# Reshaping a minibinder against serine/arginine repetitive matrix protein 1

Let's begin with a leucine. It sat on a helix of our target, serine/arginine repetitive matrix protein 1, where both helices of a 64-residue minibinder reached it. Every structure and binding effect we will consider was computed, and none was measured at the bench.

The target: MTAADTAERFRAAVEKRELASMEALFTENVRLLSPVKFTPFEGRPMVLGLFGVLLRTFQDFRYIGHFEGAALTSTDDTEQPSEILLFKAAVDGKEIHGIDLLQFDEDGLIKEFTVMVRPMSAVQALGAAVLAGLTEDGMA

The starting binder: NGDDPMTEEEFEKSATKYIAFAKFLQRVVDDPASSEQQKNAARFIIPFAIDLLKNAIAMYKAQQ

Backbone model:
Amino acid sequence: MTAADTAERFRAAVEKRELASMEALFTENVRLLSPVKFTPFEGRPMVLGLFGVLLRTFQDFRYIGHFEGAALTSTDDTEQPSEILLFKAAVDGKEIHGIDLLQFDEDGLIKEFTVMVRPMSAVQALGAAVLAGLTEDGMA
Amino acid sequence: NGDDPMTEEEFEKSATKYIAFAKFLQRVVDDPASSEQQKNAARFIIPFAIDLLKNAIAMYKAQQ
């Protein structure tokens, strides 16, 4: 599976809010870098749990463009295939404008996922909602 | 208030909320009645709550 195929399937899974479709797109040891906490979310189960919260948190989510390229990940010392997906959404009435940086292994699976969001009030609203969602799921 | 600076009241409310989440989750970790899955979830979530608190502090201080 190519990086481009994976990115398209990821975009489709987000648009359809289909968490189950995301599992096969990530490596086992995938790392997600959030705009809130410095230390990555690590491992496929943890990253899927986070996407379960994100998919029910975002309102009016839509991708608005993309870029393809190559870049270093947080751990690799050589450039990896990379895609940036631009998006807009809302959380608790706050407008969210952000990017998803997807970086792929040699099999085209996502091994690192970086989310960047603007403005600061959007980061706060998203962070608060994610904290509540993770706590709800973890204490169920 | 996407454009407006964070008020002192808004900061205190947010900070109180994040501290309460962290304290609640620490109690889950410490309670022998909690399941291992709940304890593991709490250990995972506590750093996220602490980072939200640090972010709120940094944002409020930057406005002063």

That leucine was the target's Leu131, and around it gathered the binder's Tyr18 and Phe21 from helix 1, with Phe48, Ala49 and Leu52 from helix 2. Helix 2 also lay against a target loop carrying Val36, Lys37 and Phe41. Each mutant was made from the running best and judged against it.

## A49F

We begin with A49F, and predicted affinity for the target fell sharply. The binder's Ala49 had rested its methyl group against the target's Leu131; with phenylalanine there, the complex could not be modelled reliably. Probably the ring had no room, and alanine stayed.

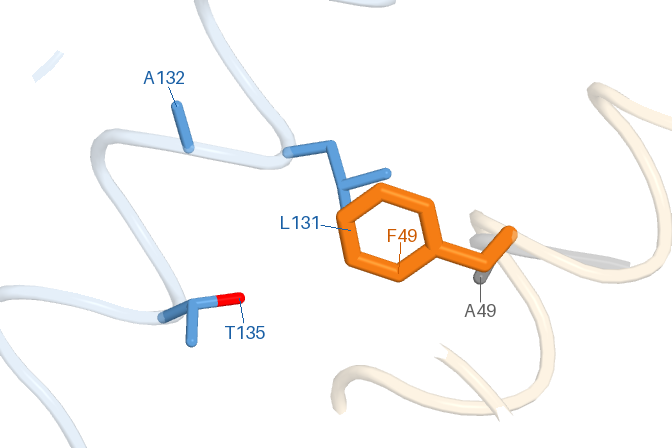
A49F laid onto the earlier pose, with the old side chain gray, the new one orange, and target residues Leu131, Ala132 and Thr135 blue. These views use one predicted model apiece and draw its polar contacts as dashes; the discussion ignores those that don't recur across predictions.

## F24V

After F24V, computed affinity improved, making this mutant the running best. On binder helix 1, Phe24 had leaned on the target's Thr135 and Met139, whereas valine made no lasting contact. Lost contacts alone don't explain a gain, though perhaps the smaller residue let the helix settle more comfortably.

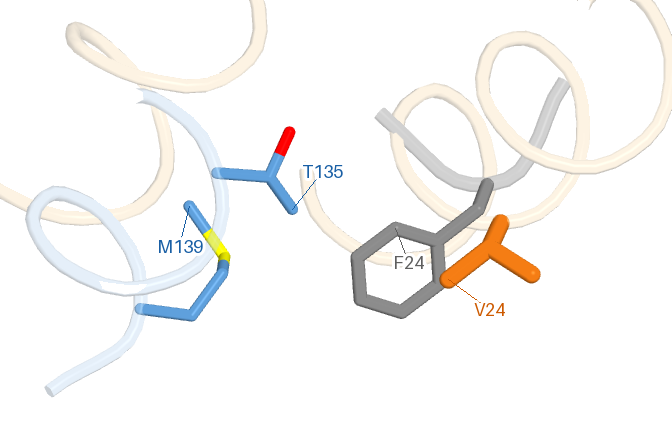
F24V beside the target's Thr135 and Met139.

## G2N

Look next at G2N, which hardly moved predicted binding and was not kept. In the binder's opening loop, Gly2 had made a backbone hydrogen bond to the target's Ser121. Asparagine preserved it, touched Lys94 and Glu95, and bonded to the Glu95 backbone, all without evident benefit.

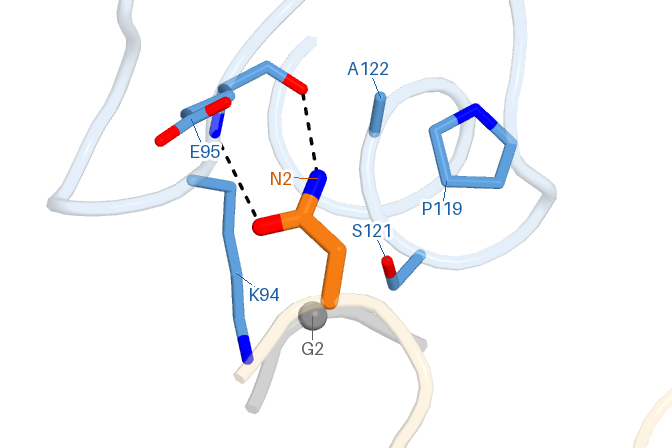
G2N among the target's Lys94, Glu95, Pro119 and Ser121.

## M6T and M59L

The effect of M6T with M59L was a large reduction in modelled binding, so both were dropped. The binder's loop residue Met6 had grazed the target's Gln124, and threonine found no steady partner. On helix 2, Met59 had reached the target's Met120 and Gln124, while leucine reached only Met120. Methionine's length may have mattered, but neither swap was tested alone.

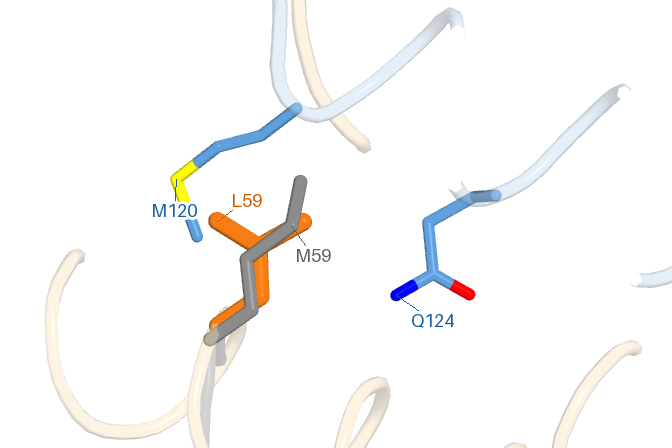
M59L near the target's Met120 and Gln124.

## F44N and L52D

Predicted affinity for the mutant carrying F44N and L52D went down steeply, and it was discarded. The binder's Phe44 had covered the target's Phe41 and Met46, while Leu52 had nestled among Val36, Gly127 and Leu131. No dependable bound arrangement emerged for the mutant. Burying a charged aspartate in that greasy patch was a plausible cause, although either swap could have contributed.

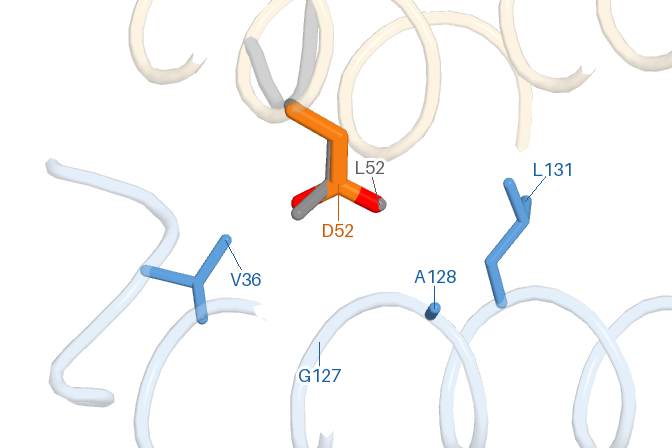
L52D laid onto the earlier pose, with the target's Val36, Gly127 and Leu131.

## G2A

Through G2A the binder acquired a methyl group, and its expected affinity fell. Alanine touched the target's Pro119 but lost the backbone hydrogen bond to Ser121. Glycine and asparagine, which both made that bond, adopt backbone angles that alanine finds awkward, so loop shape may have been the issue. Glycine stayed.

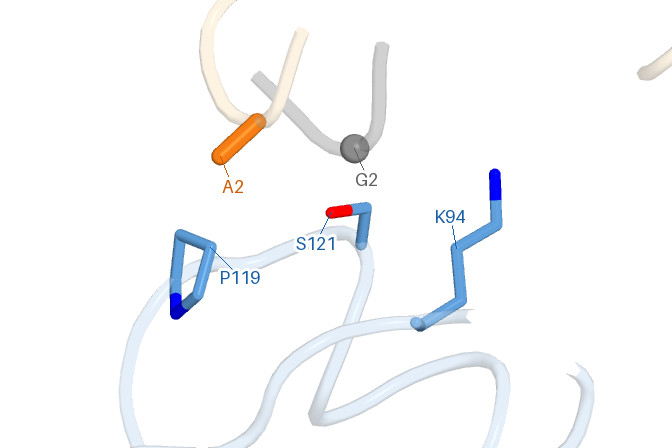
G2A with the target's Lys94, Pro119 and Ser121.

## Y18I

Modelled affinity after Y18I was essentially unchanged, and tyrosine remained. The binder's Tyr18 had spanned the target's Ala128 and Leu131, while isoleucine met only Leu131. Meanwhile the binder's Leu52 gained contact with Ala128 and Gln124, including a backbone hydrogen bond to the latter, which may have compensated.

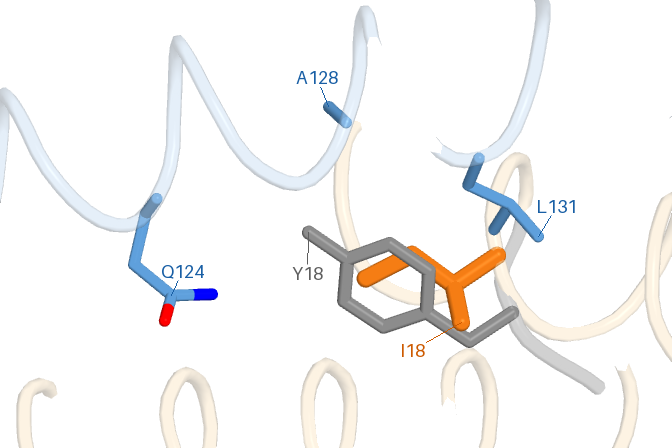
Y18I facing the target's Gln124, Ala128 and Leu131.

## F44Q

Now look at F44Q, which greatly improved predicted binding and joined F24V in the running best. Like phenylalanine, the glutamine on helix 2 lay against the target's Phe41 and Met46, but it also hydrogen-bonded to the backbone of Glu42. Its methylenes apparently supplied packing while its amide satisfied an exposed backbone group.

The surroundings shifted too. The binder's Val24, Gln37 and Ile45 picked up the target's Thr135, Pro45 and Met46, respectively, while its Leu25 left Met139 and its Ala41 left Gly138.

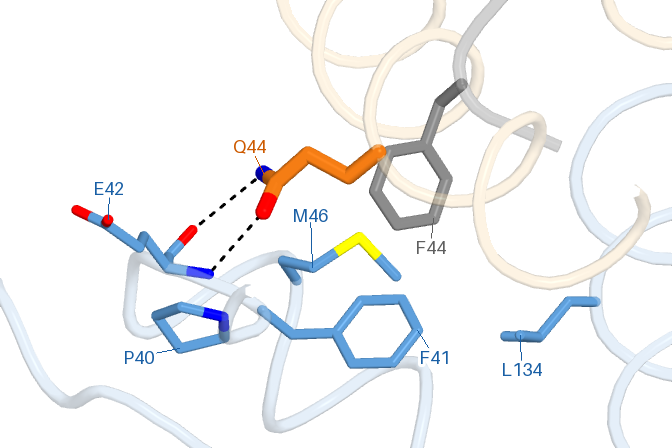
F44Q alongside the target's Phe41, Glu42 and Met46.

## A41Y

Judged against the running best, the computed effect of A41Y was neutral, so alanine stayed. On binder helix 2, Ala41 had only brushed the target's Met46, whereas tyrosine pressed against Pro45, Met46 and Met139. Other contacts came and went, with the binder's Phe21, Val24 and Gln37 all losing some, so the changes may have cancelled.

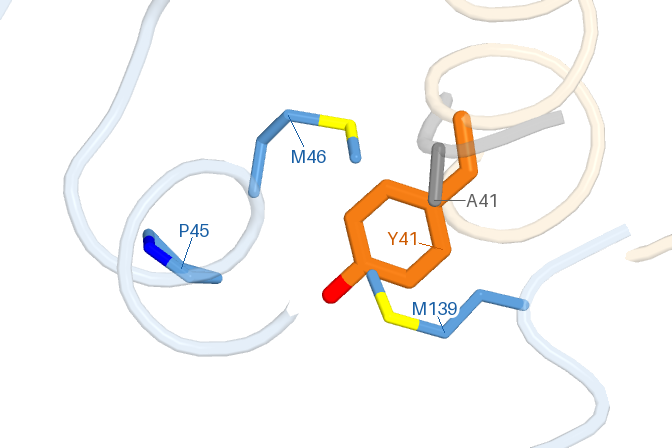
A41Y with the target's Pro45, Met46 and Met139.

## Q44L

Predicted affinity for the Q44L mutant went far down, and glutamine was retained. Leucine only skimmed the target's Met46, giving up both Phe41 and the hydrogen bond to Glu42, and the shifts that had accompanied F44Q reversed. With phenylalanine and leucine both well behind glutamine, this binder position seemed to reward a polar tip at the proper reach.

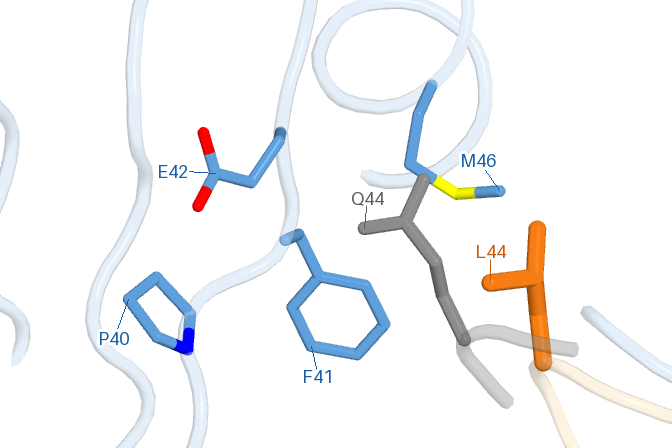
Q44L near the target's Phe41, Glu42 and Met46.

## D3E

Through D3E a side chain in the binder's opening loop grew longer, and modelled affinity held steady. Asp3 had hydrogen-bonded to the target's Ser121, while glutamate merely grazed Pro119. That bond was apparently worth little, perhaps because water competed for it. The swap was not kept.

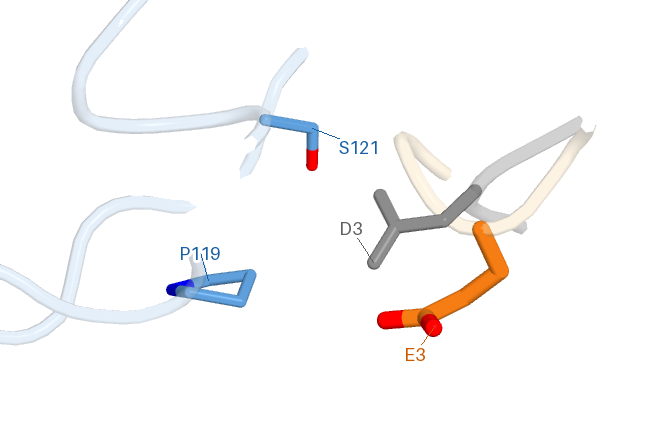
D3E beside the target's Pro119 and Ser121.

## F48I

After F48I, expected affinity was greatly reduced, so phenylalanine stayed. The binder's Phe48 had bridged the target's loop, at Val36, Lys37 and Phe41, and its helix, at Gly127, Val130 and Leu131. Isoleucine lost Gly127 and Val130, and contacts rearranged elsewhere. A shorter side chain, branched close to the backbone, probably fitted this hollow poorly.

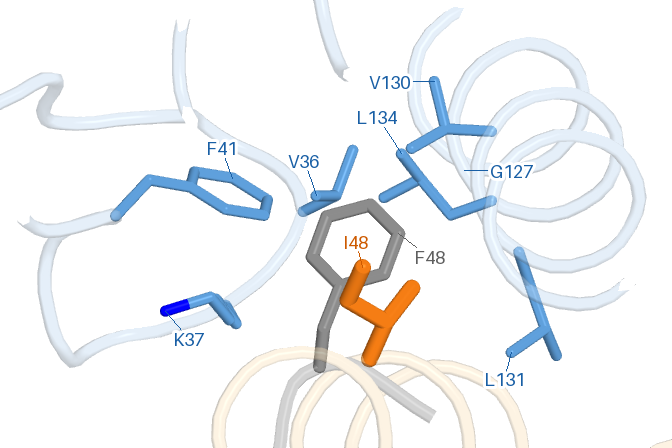
F48I among the target's Val36, Phe41, Gly127, Val130 and Leu131.

## Q37E

Consider Q37E, which left predicted binding about where it was and was not carried forward. On binder helix 2, Gln37 had rested on the target's Pro45, and glutamate kept only a glancing touch. Neither that contact nor the added charge seemed to matter much.

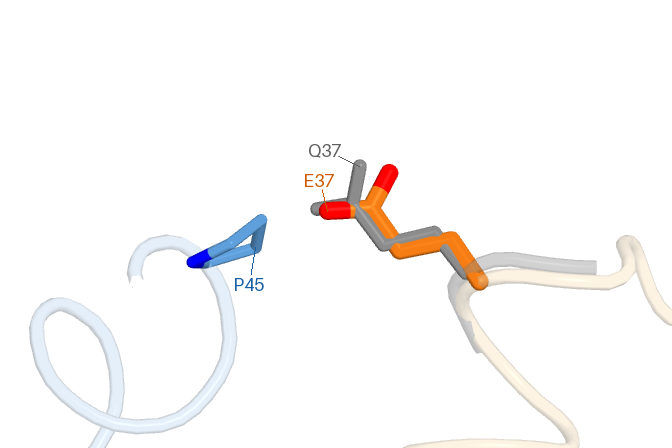
Q37E next to the target's Pro45.

## G2N and L25H

The joint effect of G2N and L25H on computed binding was an improvement, and both entered the running best. The binder's Gly2 had by now only brushed the target's Lys94. Asparagine met Lys94, Glu95 and Pro119, hydrogen-bonded to the Glu95 backbone, and used its own backbone to bond with Ser121. The neighbouring Asn1 gained a backbone bond to Lys94.

On binder helix 1, histidine kept Leu25's contact with the target's Thr135 and added a hydrogen bond to it. It is tempting to credit histidine, since G2N had been neutral earlier, but that was in a different background, and L25H was never tested alone.

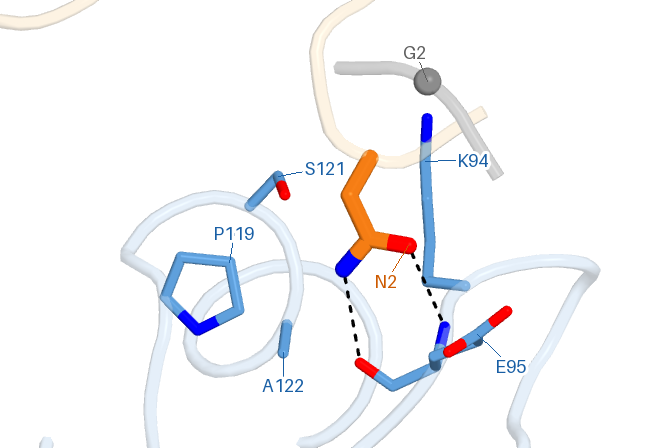
G2N, with the old binder laid onto the new pose, near the target's Lys94, Glu95, Pro119 and Ser121.

## V24M and F48L

Predicted affinity for the mutant with V24M and F48L stayed about the same, and neither was kept. The binder's Val24 now touched the target's Thr135 and Met139, as did methionine. Leu48 held the target's Val36, Phe41 and Leu131 but let go of Lys37, Gly127 and Val130.

Notice that isoleucine had also lost Gly127 and Val130, so those losses alone could not explain its result. Leucine may have suited the helix better, or Met24 may have offset a cost.

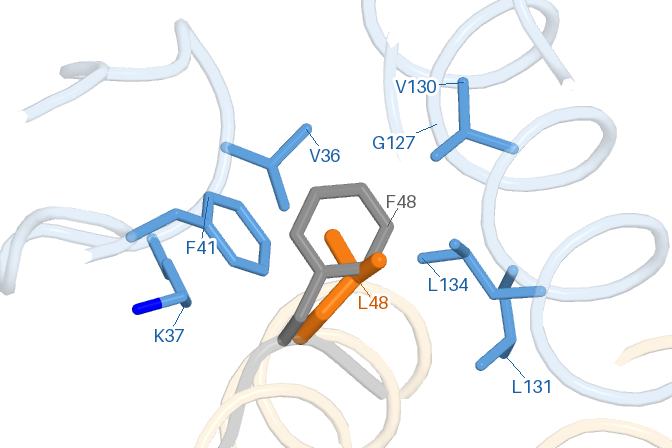
F48L among the target's Val36, Lys37, Phe41 and Leu131.

## I45P

Through I45P a proline entered binder helix 2, and modelled affinity fell. Ile45 had touched the target's Met46 and Leu134, while proline kept only Met46. Lacking a backbone amide hydrogen, proline may also have distorted the helix. The binder's Phe21 and Val24 both lost the target's Thr135, and the swap was dropped.

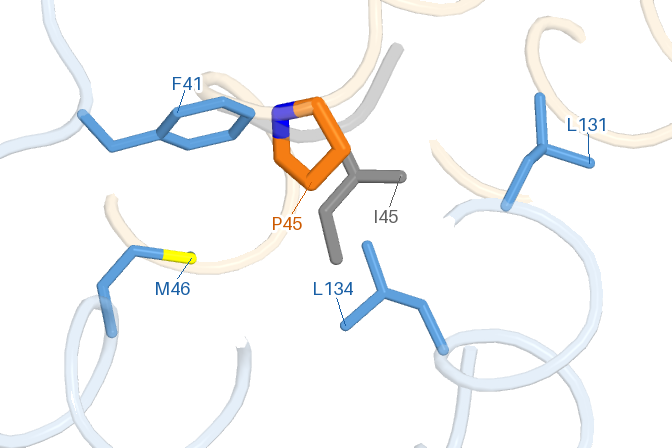
I45P with the target's Phe41, Met46 and Leu134.

## N55Q

Computed affinity after N55Q was much the same, so asparagine remained. On binder helix 2, Asn55 had contacted the target's Met120 and Gln124, hydrogen-bonding to the latter. The longer glutamine bonded to the Val36 backbone instead, while the binder's Tyr18 took up a bond to Gln124, in what looked like an even trade.

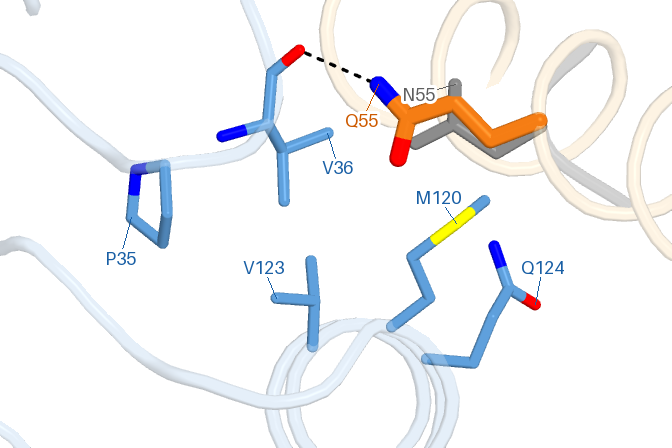
N55Q near the target's Val36, Met120 and Gln124.

## N55L

Take N55L, which made little difference to predicted binding and was not kept. Leucine lay against the target's Val123 and Gln124 without asparagine's hydrogen bond. The binder's Leu52 lost its backbone bond to Gln124 as well, but Tyr18 again bonded there, possibly making up the difference.

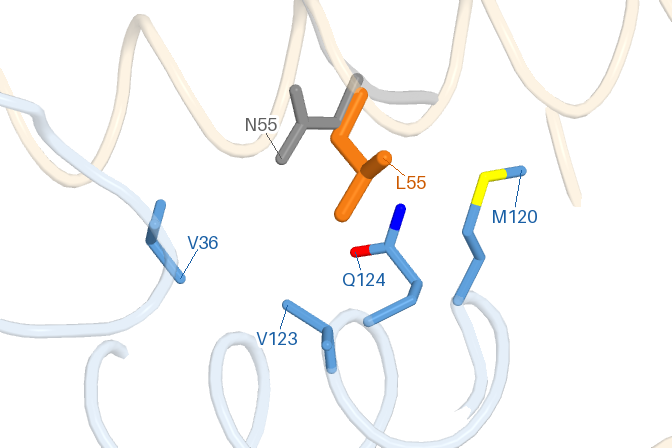
N55L beside the target's Met120, Val123 and Gln124.

## F24V, F44Q, G2N and L25H together

The best design overall carried these four swaps. It was predicted to bind far better than the start, with a confidently modelled interface.

Its sequence: NNDDPMTEEEFEKSATKYIAFAKVHQRVVDDPASSEQQKNAARQIIPFAIDLLKNAIAMYKAQQ

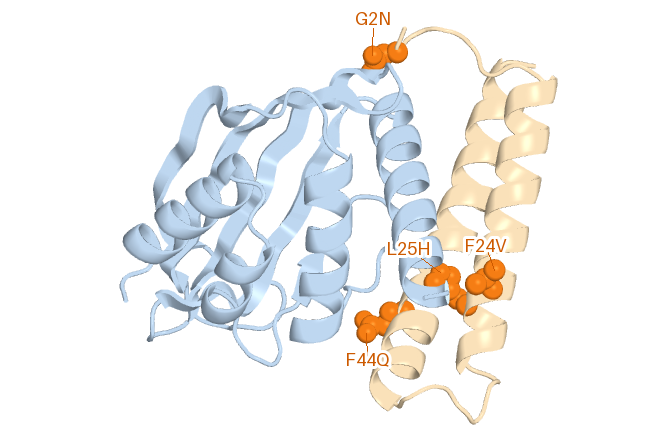
The whole final complex, with the target pale blue, the binder pale orange, and side chains that differ from the start as orange spheres.

So what did this target want? The predictions favored a hydrophobic core around its Leu131, supplied by the binder's Tyr18, Phe21, Phe48 and Leu52, with a small alanine at 49 and Ile45 reaching the target's Met46 and Leu134. Beside that core, they strongly favored glutamine at binder position 44, where it could both pack and bond to the target's Glu42 backbone. They also preferred valine to phenylalanine at 24, and the hydrogen-bonding Asn2 and His25 as a pair. Binder positions 3, 18, 37, 41 and 55 tolerated the swaps tried.

The predictions argued against a bulky ring at 49, isoleucine at 48, leucine at 44, proline at 45 and alanine at 2, and against the pairs M6T with M59L and F44N with L52D. Overall, they favored a closely fitted nonpolar centre, bordered by polar side chains that could reach a hydrogen-bond partner.